Interviewer: How does a binder grip a site that mixes exposed strand backbone, hydrophobic side chains and acidic groups? The target is the ribosomal processing cysteine protease Prp from Coprococcus.

Its sequence: MINVSLFEDSNKNVVGFEVSGHAEYADPGMDIVCSAVSALTITVINSIEEQCDDDFYSDFHQETGYISLHFHGEPSDTALIILRLFRCGMMGLEESYGDYILITFKEV

The starting nanobody: EVQLVESGGGLVQPGGSLRLSCAASGFTLSDYFMSWVRQAPGKGLEWIGRILFMGTTSYNPSLKSLVTISRDNSKNTLYLQMNSLRAEDTATYYCARSRYLSSKRALEGMDYWGQGTTVTVSS

Co-folded model of the target and the binder:
């Protein structure tokens, strides 16, 4: 099971996330669900780093499938748009692979 | 035992190019954020760039046009290609490992460092 926590502000904007766990859809190296989640997550972090000047931090632990993104202060408008892409992509993956992905929204 | 060993440093003329290597042992290089960092004589540490879990790279904006980071997972080795070198690029170059990435504090969270390899740019 992959657990995706989407952190939302009072306006329902995604302002950070945590992803953890393994889908166990297939064996390691053959798991398309894990690969899709990882590709989306890392692309979002890289896009924010490349396109934004925000002060953010991320932790990564491959053995537990853990990836996080947090901001010091409120995300920029550009970062908020990229985070909406993350939300959209993750909800689409949950729709297709709902037995392997759980999304939780947490107000921060 | 975790080890990082840099090599490929030396004397190079201005405008020249150099490729540095960092051989990793005791861990799988692609499981971590890997960075290149340099220290010019008498100066502080300067983060050059990093390579992420899936091979994506990120660079110090002031150095982005001069450097390329790559890795060879079959050799567990990290590379730094440097081009159009100038005297201010004279430094000791280190590779470093981390599980943590900060956009503003690029040196934060590094848990292992190599011994460094010295690059001297002089005519």
């Amino acid at each position: 099971m992959i657990n995706v926590s989407l952190f939302e502000d009072s306006n329902k904007n995604v302002v950070g996330f945590e992803v953890s766990g393994h889908a166990e859809y297939a064996d390691p190296g053959m798991d398309i669900v894990c690969s899709a989640v990882s590709a989306l997550t890392i692309t979002v972090i890289n896009s924010i780093e490349e396109q934004c000047d925000d002060d953010f931090y991320s932790d990564f632990h491959q053995e537990t499938g853990y990836i996080s993104l947090h901001f010091h202060g409120e995300p920029s408008d550009t970062a908020l748009i990229i985070l909406r892409l993350f939300r959209c992509g993750m909800m689409g993956l949950e729709e297709s692979y709902g037995d392997y992905i759980l999304i939780t929204f947490k107000e921060v | 035992e975790v080890q990082l060993v840099e090599s490929g440093g030396g004397l190079v003329q201005p405008g020249g190019s150099l490729r540095l290597s960092c051989a990793a042992s005791g861990f799988t290089l692609s499981d971590y954020f890997m960075s290149w960092v340099r220290q010019a004589p008498g100066k502080g540490l300067e983060w050059i760039g990093r390579i992420l879990f899936m091979g994506t790279t990120s660079y110090n904006p002031s150095l982005k046009s001069l450097v390329t980071i790559s890795r060879d997972n079959s050799k567990n080795t990290l590379y730094l290609q440097m081009n159009s070198l100038r005297a201010e690029d004279t430094a000791t170059y280190y590779c470093a490992r981390s599980r943590y990435l900060s956009s503003k504090r690029a040196l934060e969270g590094m848990d292992y460092w190599g011994q460094g390899t010295t690059v001297t740019v002089s005519s």

Designer: CDR3 runs along the target's strand from Phe56 to Phe60, while CDR2 meets a neighbouring helix. Numbering is sequential along each chain. All structures and binding outcomes here come from computer prediction, with nothing measured.

Interviewer: I'll name replacements in the nanobody and their partners in the target. What about Ser58Asn with Lys104Tyr? The serine hydrogen-bonds to Glu49; the lysine bonds to Asp53's backbone and rests against Asp55.

Designer: A large predicted loss. No reliable pose emerges, and either replacement could be responsible.

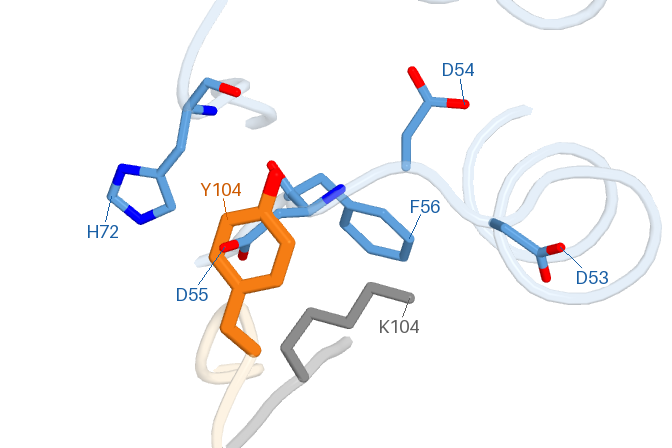
Lys104Tyr overlaid on the earlier pose near target Asp53 and Asp55, with the old side chain gray, the new orange and the target blue. These views use one predicted model apiece and draw its polar contacts as dashes; the text counts only contacts that most of the models share.

Interviewer: Phe53His with Met54Leu? The phenylalanine touches Ile42, Phe60 and Gln62, the methionine Ala39 and Ile42.

Designer: This variant ranks lower. Histidine loses Gln62, leucine loses Ala39, and the nanobody's Arg99 gives up its salt bridge to Glu63. Reduced coverage of this largely hydrophobic patch may contribute.

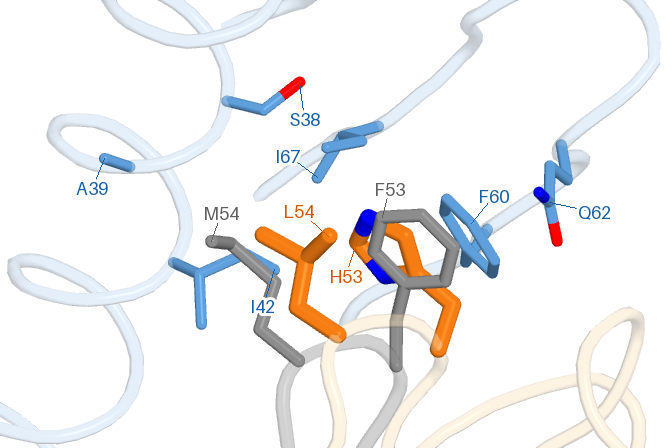
Phe53His and Met54Leu near target Ala39, Ile42, Phe60 and Gln62.

Interviewer: Tyr100Gly with Leu101Gly? The tyrosine lies against Tyr57 and Asp59; the leucine contacts Phe56 and target Ser58, pairing backbones with the latter.

Designer: That is predicted to be very damaging, with no dependable pose. Two glycines probably both remove packing and loosen the loop.

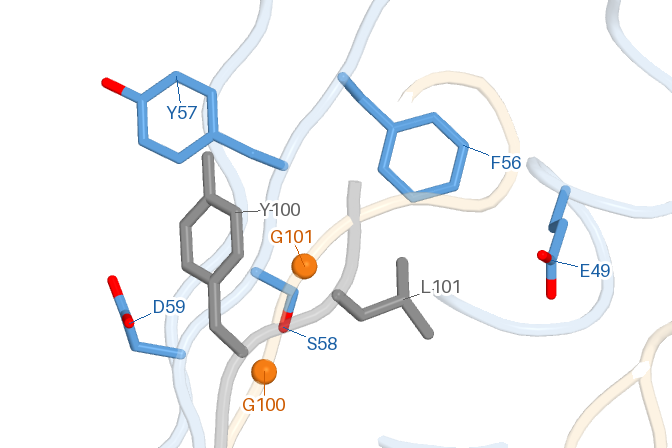
Tyr100Gly and Leu101Gly overlaid on the earlier pose along target Phe56 to Asp59.

Interviewer: Ser102Val, where the serine only grazes Phe56 and Tyr57?

Designer: It ranks far worse, and its placement is uncertain. Such faint contacts don't explain that; perhaps branched valine disturbs the loop's shape.

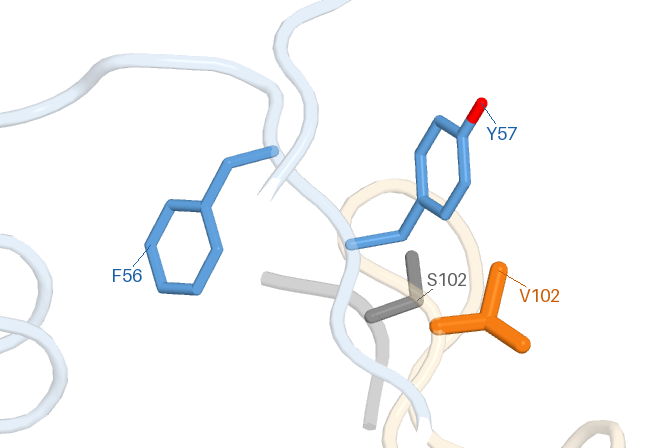
Ser102Val overlaid on the earlier pose beside target Phe56 and Tyr57.

Interviewer: And Tyr100Gly alone, at the ring lying on Tyr57 and Asp59?

Designer: The modelled interaction gets much weaker. Glycine merely brushes target Ser58 and Phe60, and the nanobody's Met54 and Thr56 lose helix contacts. The ring may help seat the whole binder.

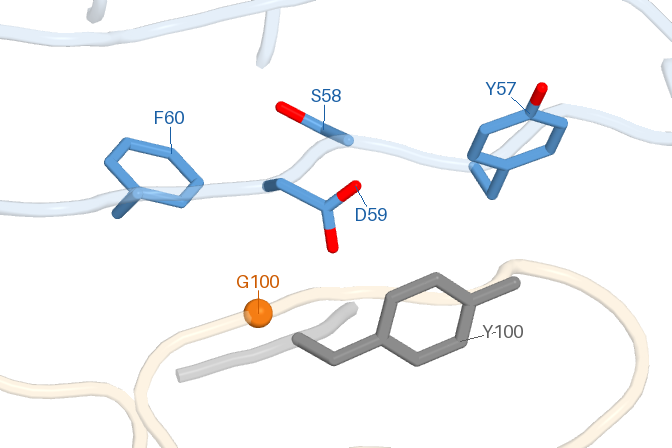
Tyr100Gly beside target Tyr57 to Phe60.

Interviewer: Phe33Asn with Leu101Thr? The old residues cover Phe60, and Phe56 and target Ser58, respectively.

Designer: This variant ranks far lower, without a credible pose. Smaller polar side chains probably cover those aromatic rings poorly, though neither replacement is isolated.

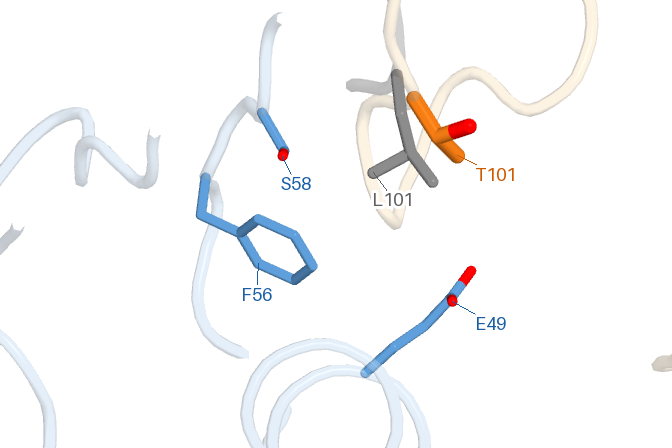
Leu101Thr near target Glu49, Phe56 and Ser58.

Interviewer: Met54Ser, at the contact with Ala39 and Ile42?

Designer: The predicted loss is large, and no pose is trustworthy. Serine presumably lacks the nonpolar reach that lets methionine lie along the helix.

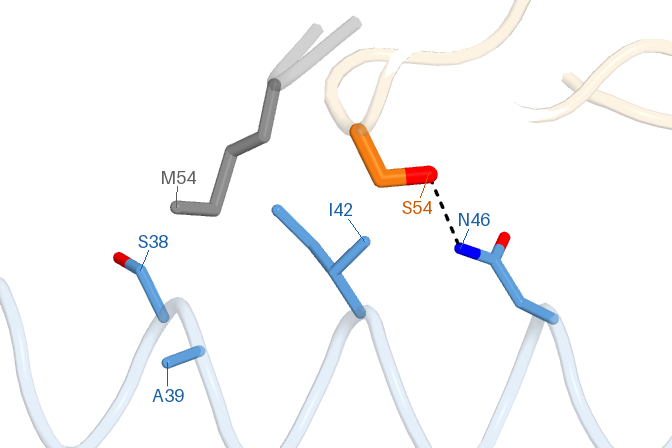
Met54Ser near target Ala39 and Ile42.

Interviewer: Phe53Gln with Tyr100Gly? One ring meets Ile42, Phe60 and Gln62, the other Tyr57 and Asp59.

Designer: It ranks worse than the start, which remains the incumbent. Both new residues only skim the target. The nanobody's Ser102 and Glu108 settle against Tyr57, but its Thr56 loses Asn46, so the rearrangement apparently doesn't compensate.

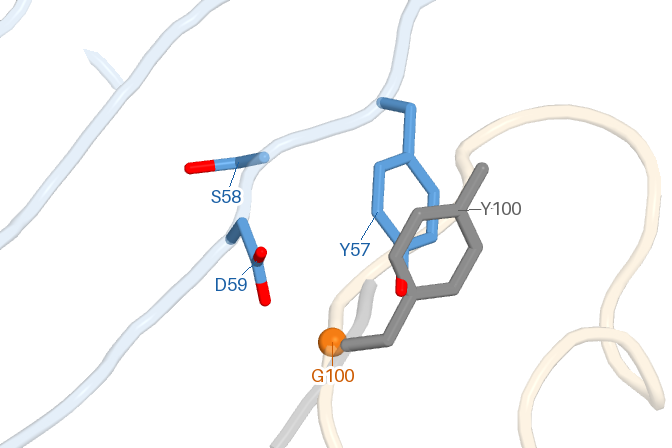
Tyr100Gly beside target Tyr57, Ser58 and Asp59.

Interviewer: The same Phe53Gln with Arg99Asn? The arginine pairs backbones with Phe60, touches and hydrogen-bonds to His61, and forms a salt bridge with Glu63.

Designer: A predicted gain, so both replacements enter the incumbent. Glutamine still contacts Ile42 and Phe60, while asparagine keeps only the backbone bond. Fewer contacts don't explain a gain, but the salt bridge appears dispensable.

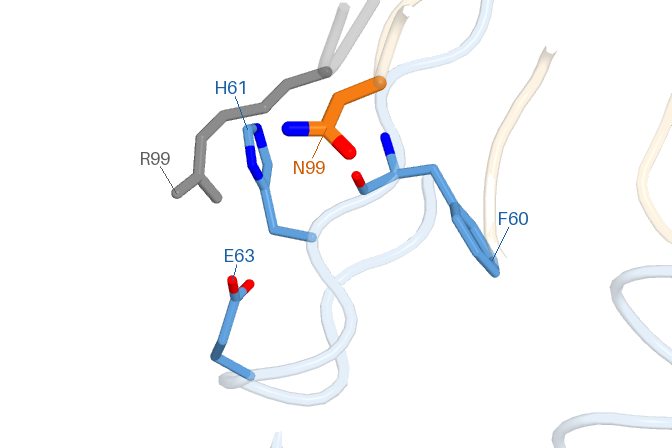
Arg99Asn near target Phe60, His61 and Glu63.

Interviewer: Ser103Arg with Glu108Tyr? The serine sits on Phe56 and bonds to its backbone and Asp54's; the glutamate has no steady partner.

Designer: It ranks far below the incumbent, with no convincing pose. Arginine may not fit where a small hydroxyl reaches the backbone, though the tyrosine could also matter.

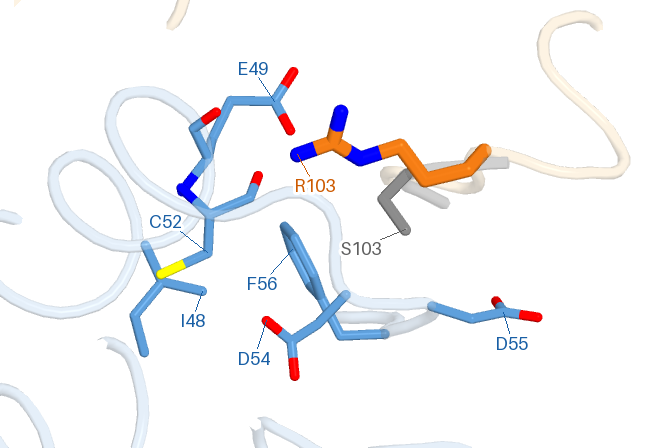
Ser103Arg overlaid on the earlier pose near target Asp54 and Phe56.

Interviewer: Arg50Gln with Lys104Val? The arginine forms a salt bridge with Glu49, and the lysine meets Asp53 and Asp55.

Designer: The pair is predicted to be severely damaging, leaving the pose unresolved. Removing two positive charges facing an acidic surface is a plausible cause.

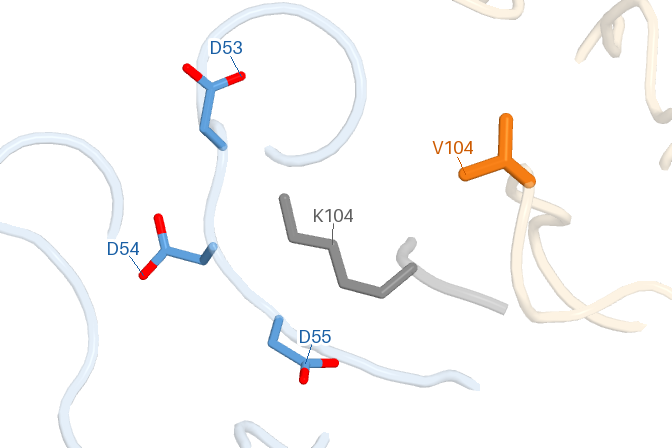
Lys104Val overlaid on the earlier pose near target Asp53 to Asp55.

Interviewer: Tyr100Leu with Arg105Tyr? The original tyrosine covers Tyr57 and Asp59; in the starting design, the arginine pairs with Asp55 and hydrogen-bonds to His72.

Designer: A large predicted loss, with no reliable placement. Losing the flat ring, the charge or both could account for it.

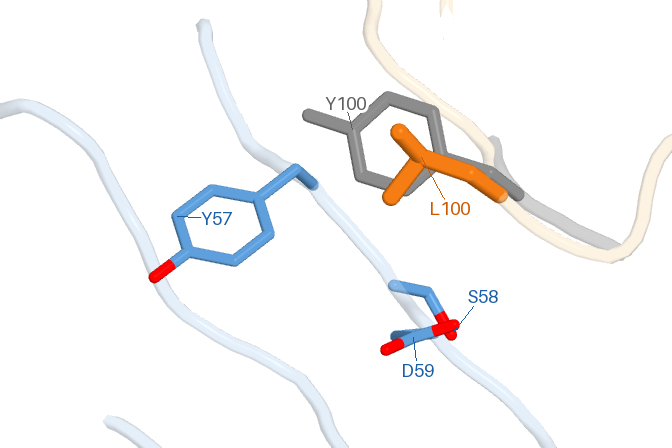
Tyr100Leu beside target Tyr57, Ser58 and Asp59.

Interviewer: Phe33Tyr with Thr56Val? The phenylalanine touches Phe60, and the threonine now leans on Glu50.

Designer: This variant ranks higher and becomes the incumbent. Tyrosine keeps Phe60 and adds a hydrogen bond to target Ser58; valine touches both Asn46 and Glu50. Each roughly preserves shape while adding a contact, so either may help.

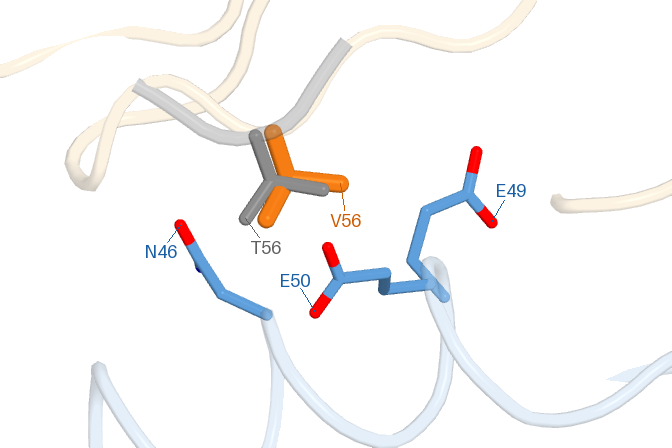
Thr56Val near target Asn46, Glu49 and Glu50.

Interviewer: Asn99Ser? The asparagine pairs backbones with Phe60 and now touches His61.

Designer: The modelled interaction gets stronger, and serine is carried forward. It keeps the backbone bond and nestles against Phe60. The nanobody's Tyr32 gains contact with Phe60 and a hydrogen bond to Gln62, although its Tyr33 loses the bond to target Ser58. A smaller side chain may let CDR1 approach.

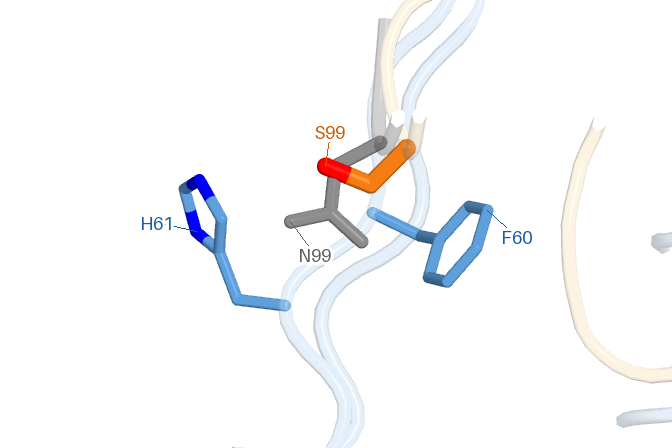
Asn99Ser beside target Phe60 and His61.

Interviewer: Tyr32Ser, then, at that contact with Phe60 and Gln62?

Designer: It ranks far worse. The new serine has no stable partner, the nanobody's Ser99 stops packing against Phe60, and its Gln53 loses a backbone bond to Asn46. The tyrosine seems to support contacts beyond its own.

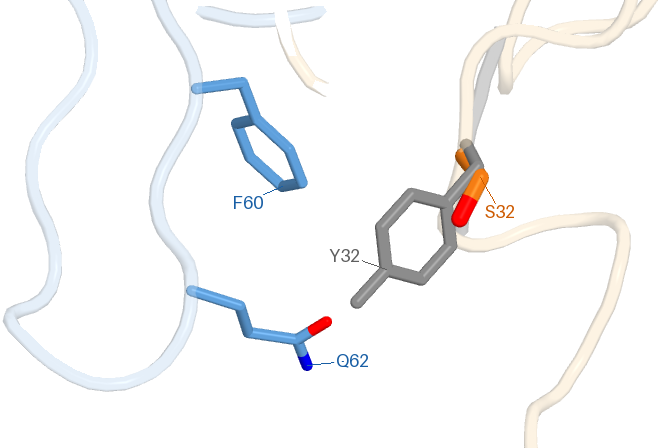
Tyr32Ser near target Phe60 and Gln62.

Interviewer: Gly55Asp with Ser99Arg? The glycine just brushes Asn46; the serine touches Phe60 and bonds to its backbone.

Designer: A large predicted loss. Arginine regains His61 and Glu63, while aspartate finds no steady partner. Despite some new contacts elsewhere, the nanobody's Tyr32 loses Phe60 and Gln62, and its Gln53 loses a bond to Asn46. That fits a preference for a small residue at 99, though the aspartate may contribute.

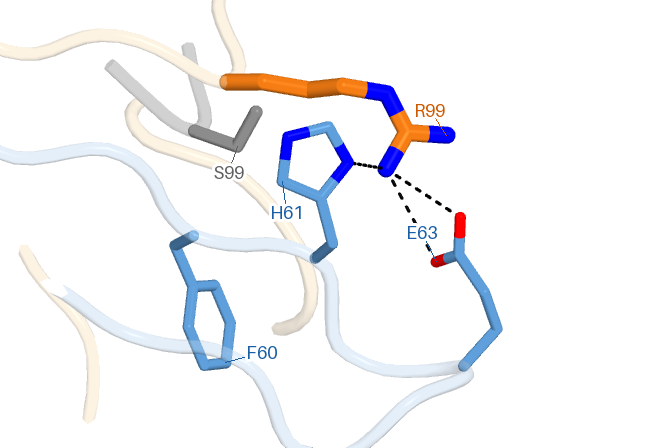
Ser99Arg near target Phe60, His61 and Glu63.

Interviewer: Tyr100Phe with Leu101Asn? The tyrosine rests on Tyr57 and Asp59; the leucine covers Phe56 and pairs backbones with target Ser58.

Designer: The modelled interaction gets much weaker. Phenylalanine keeps both contacts, and asparagine keeps the backbone bond but trades Phe56 for a hydrogen bond to Glu49. The nanobody's Tyr32 and Gln53 also lose hydrogen bonds. Lost hydrophobic packing is a plausible reason, but the missing hydroxyl isn't excluded.

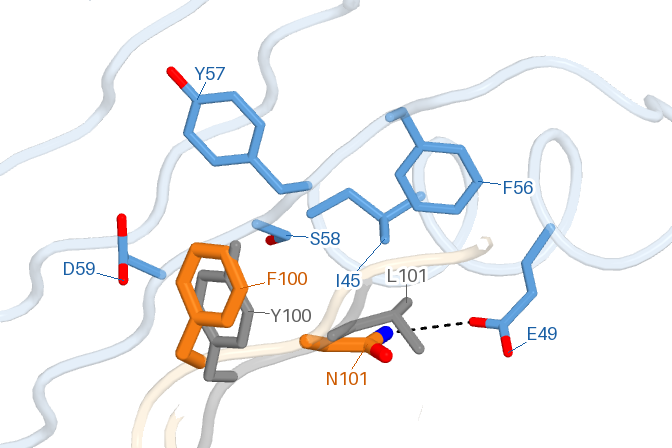
Tyr100Phe and Leu101Asn near target Glu49, Phe56, Tyr57 and Asp59.

Interviewer: Val56Tyr with Lys104His? The valine meets Asn46 and Glu50, the lysine Asp53 and Asp55.

Designer: This variant ranks far lower and has no dependable pose. Tyrosine might crowd the helix, or short, mostly neutral histidine might suit the acidic loop poorly.

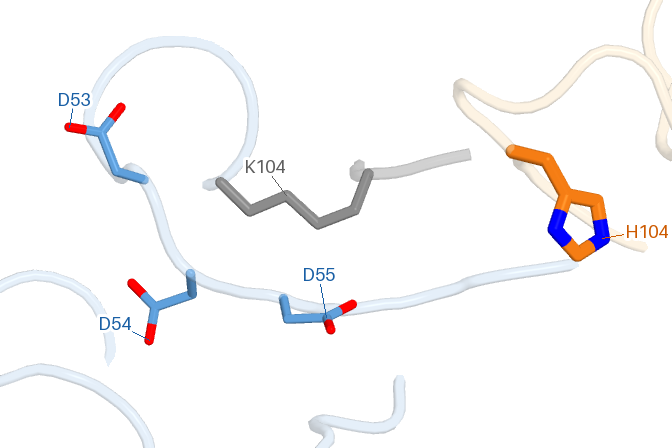
Lys104His overlaid on the earlier pose near target Asp53 to Asp55.

Interviewer: Met54Gln with Lys104Asp? The methionine now touches Ile42 and Asn46, with a backbone bond to the latter; the lysine still meets Asp53 and Asp55.

Designer: It is predicted to be very damaging. Glutamine only grazes Ser38 and Ile42, aspartate holds no steady contact, and the nanobody's Tyr32 and Gln53 each lose a hydrogen bond. Poorer nonpolar packing and repulsion from the acidic loop are both plausible.

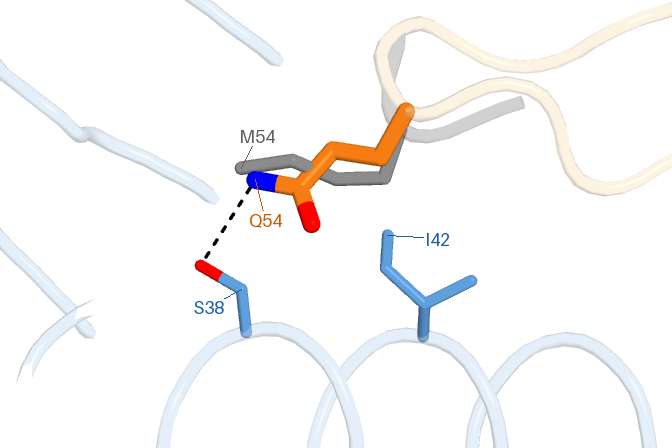
Met54Gln near target Ser38 and Ile42, with the old binder overlaid on the new pose.

Interviewer: Which design ranks best overall?

Designer: The incumbent carrying Phe33Tyr, Phe53Gln, Thr56Val and Arg99Ser. It ranks far better than the start, with a confidently predicted interface.

Its sequence: EVQLVESGGGLVQPGGSLRLSCAASGFTLSDYYMSWVRQAPGKGLEWIGRILQMGVTSYNPSLKSLVTISRDNSKNTLYLQMNSLRAEDTATYYCARSSYLSSKRALEGMDYWGQGTTVTVSS

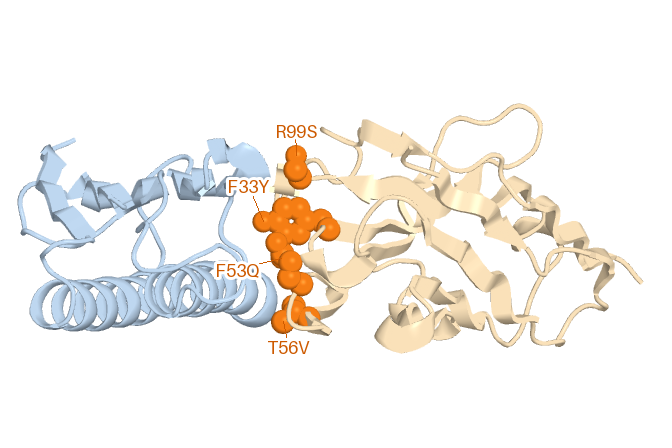
The final complex, target pale blue and binder pale orange, with side chains that differ from the start as orange spheres.

Interviewer: What does this target want from a binder?

Designer: The predictions favor a CDR3 whose positions 99, 101 and 103 pair backbones with target Phe60, Ser58 and Phe56. They favor small serines at 99, 102 and 103, an aromatic ring at 100 and hydrophobic leucine at 101. Nanobody tyrosines at 32 and 33 cover target Phe60, while nanobody Gln53, a long nonpolar Met54 and a compact Val56 meet the helix. Positive side chains at 50 and 104 face target Glu49 and the acidic loop, and the nanobody's Ser58 also bonds to Glu49.

They disfavor stripping the large side chains from 32, 54 or 100, or putting valine at 102. With less certainty, because those replacements come in pairs, they also disfavor arginine at 99 or 103, polar residues at 101, and removing the positive charges.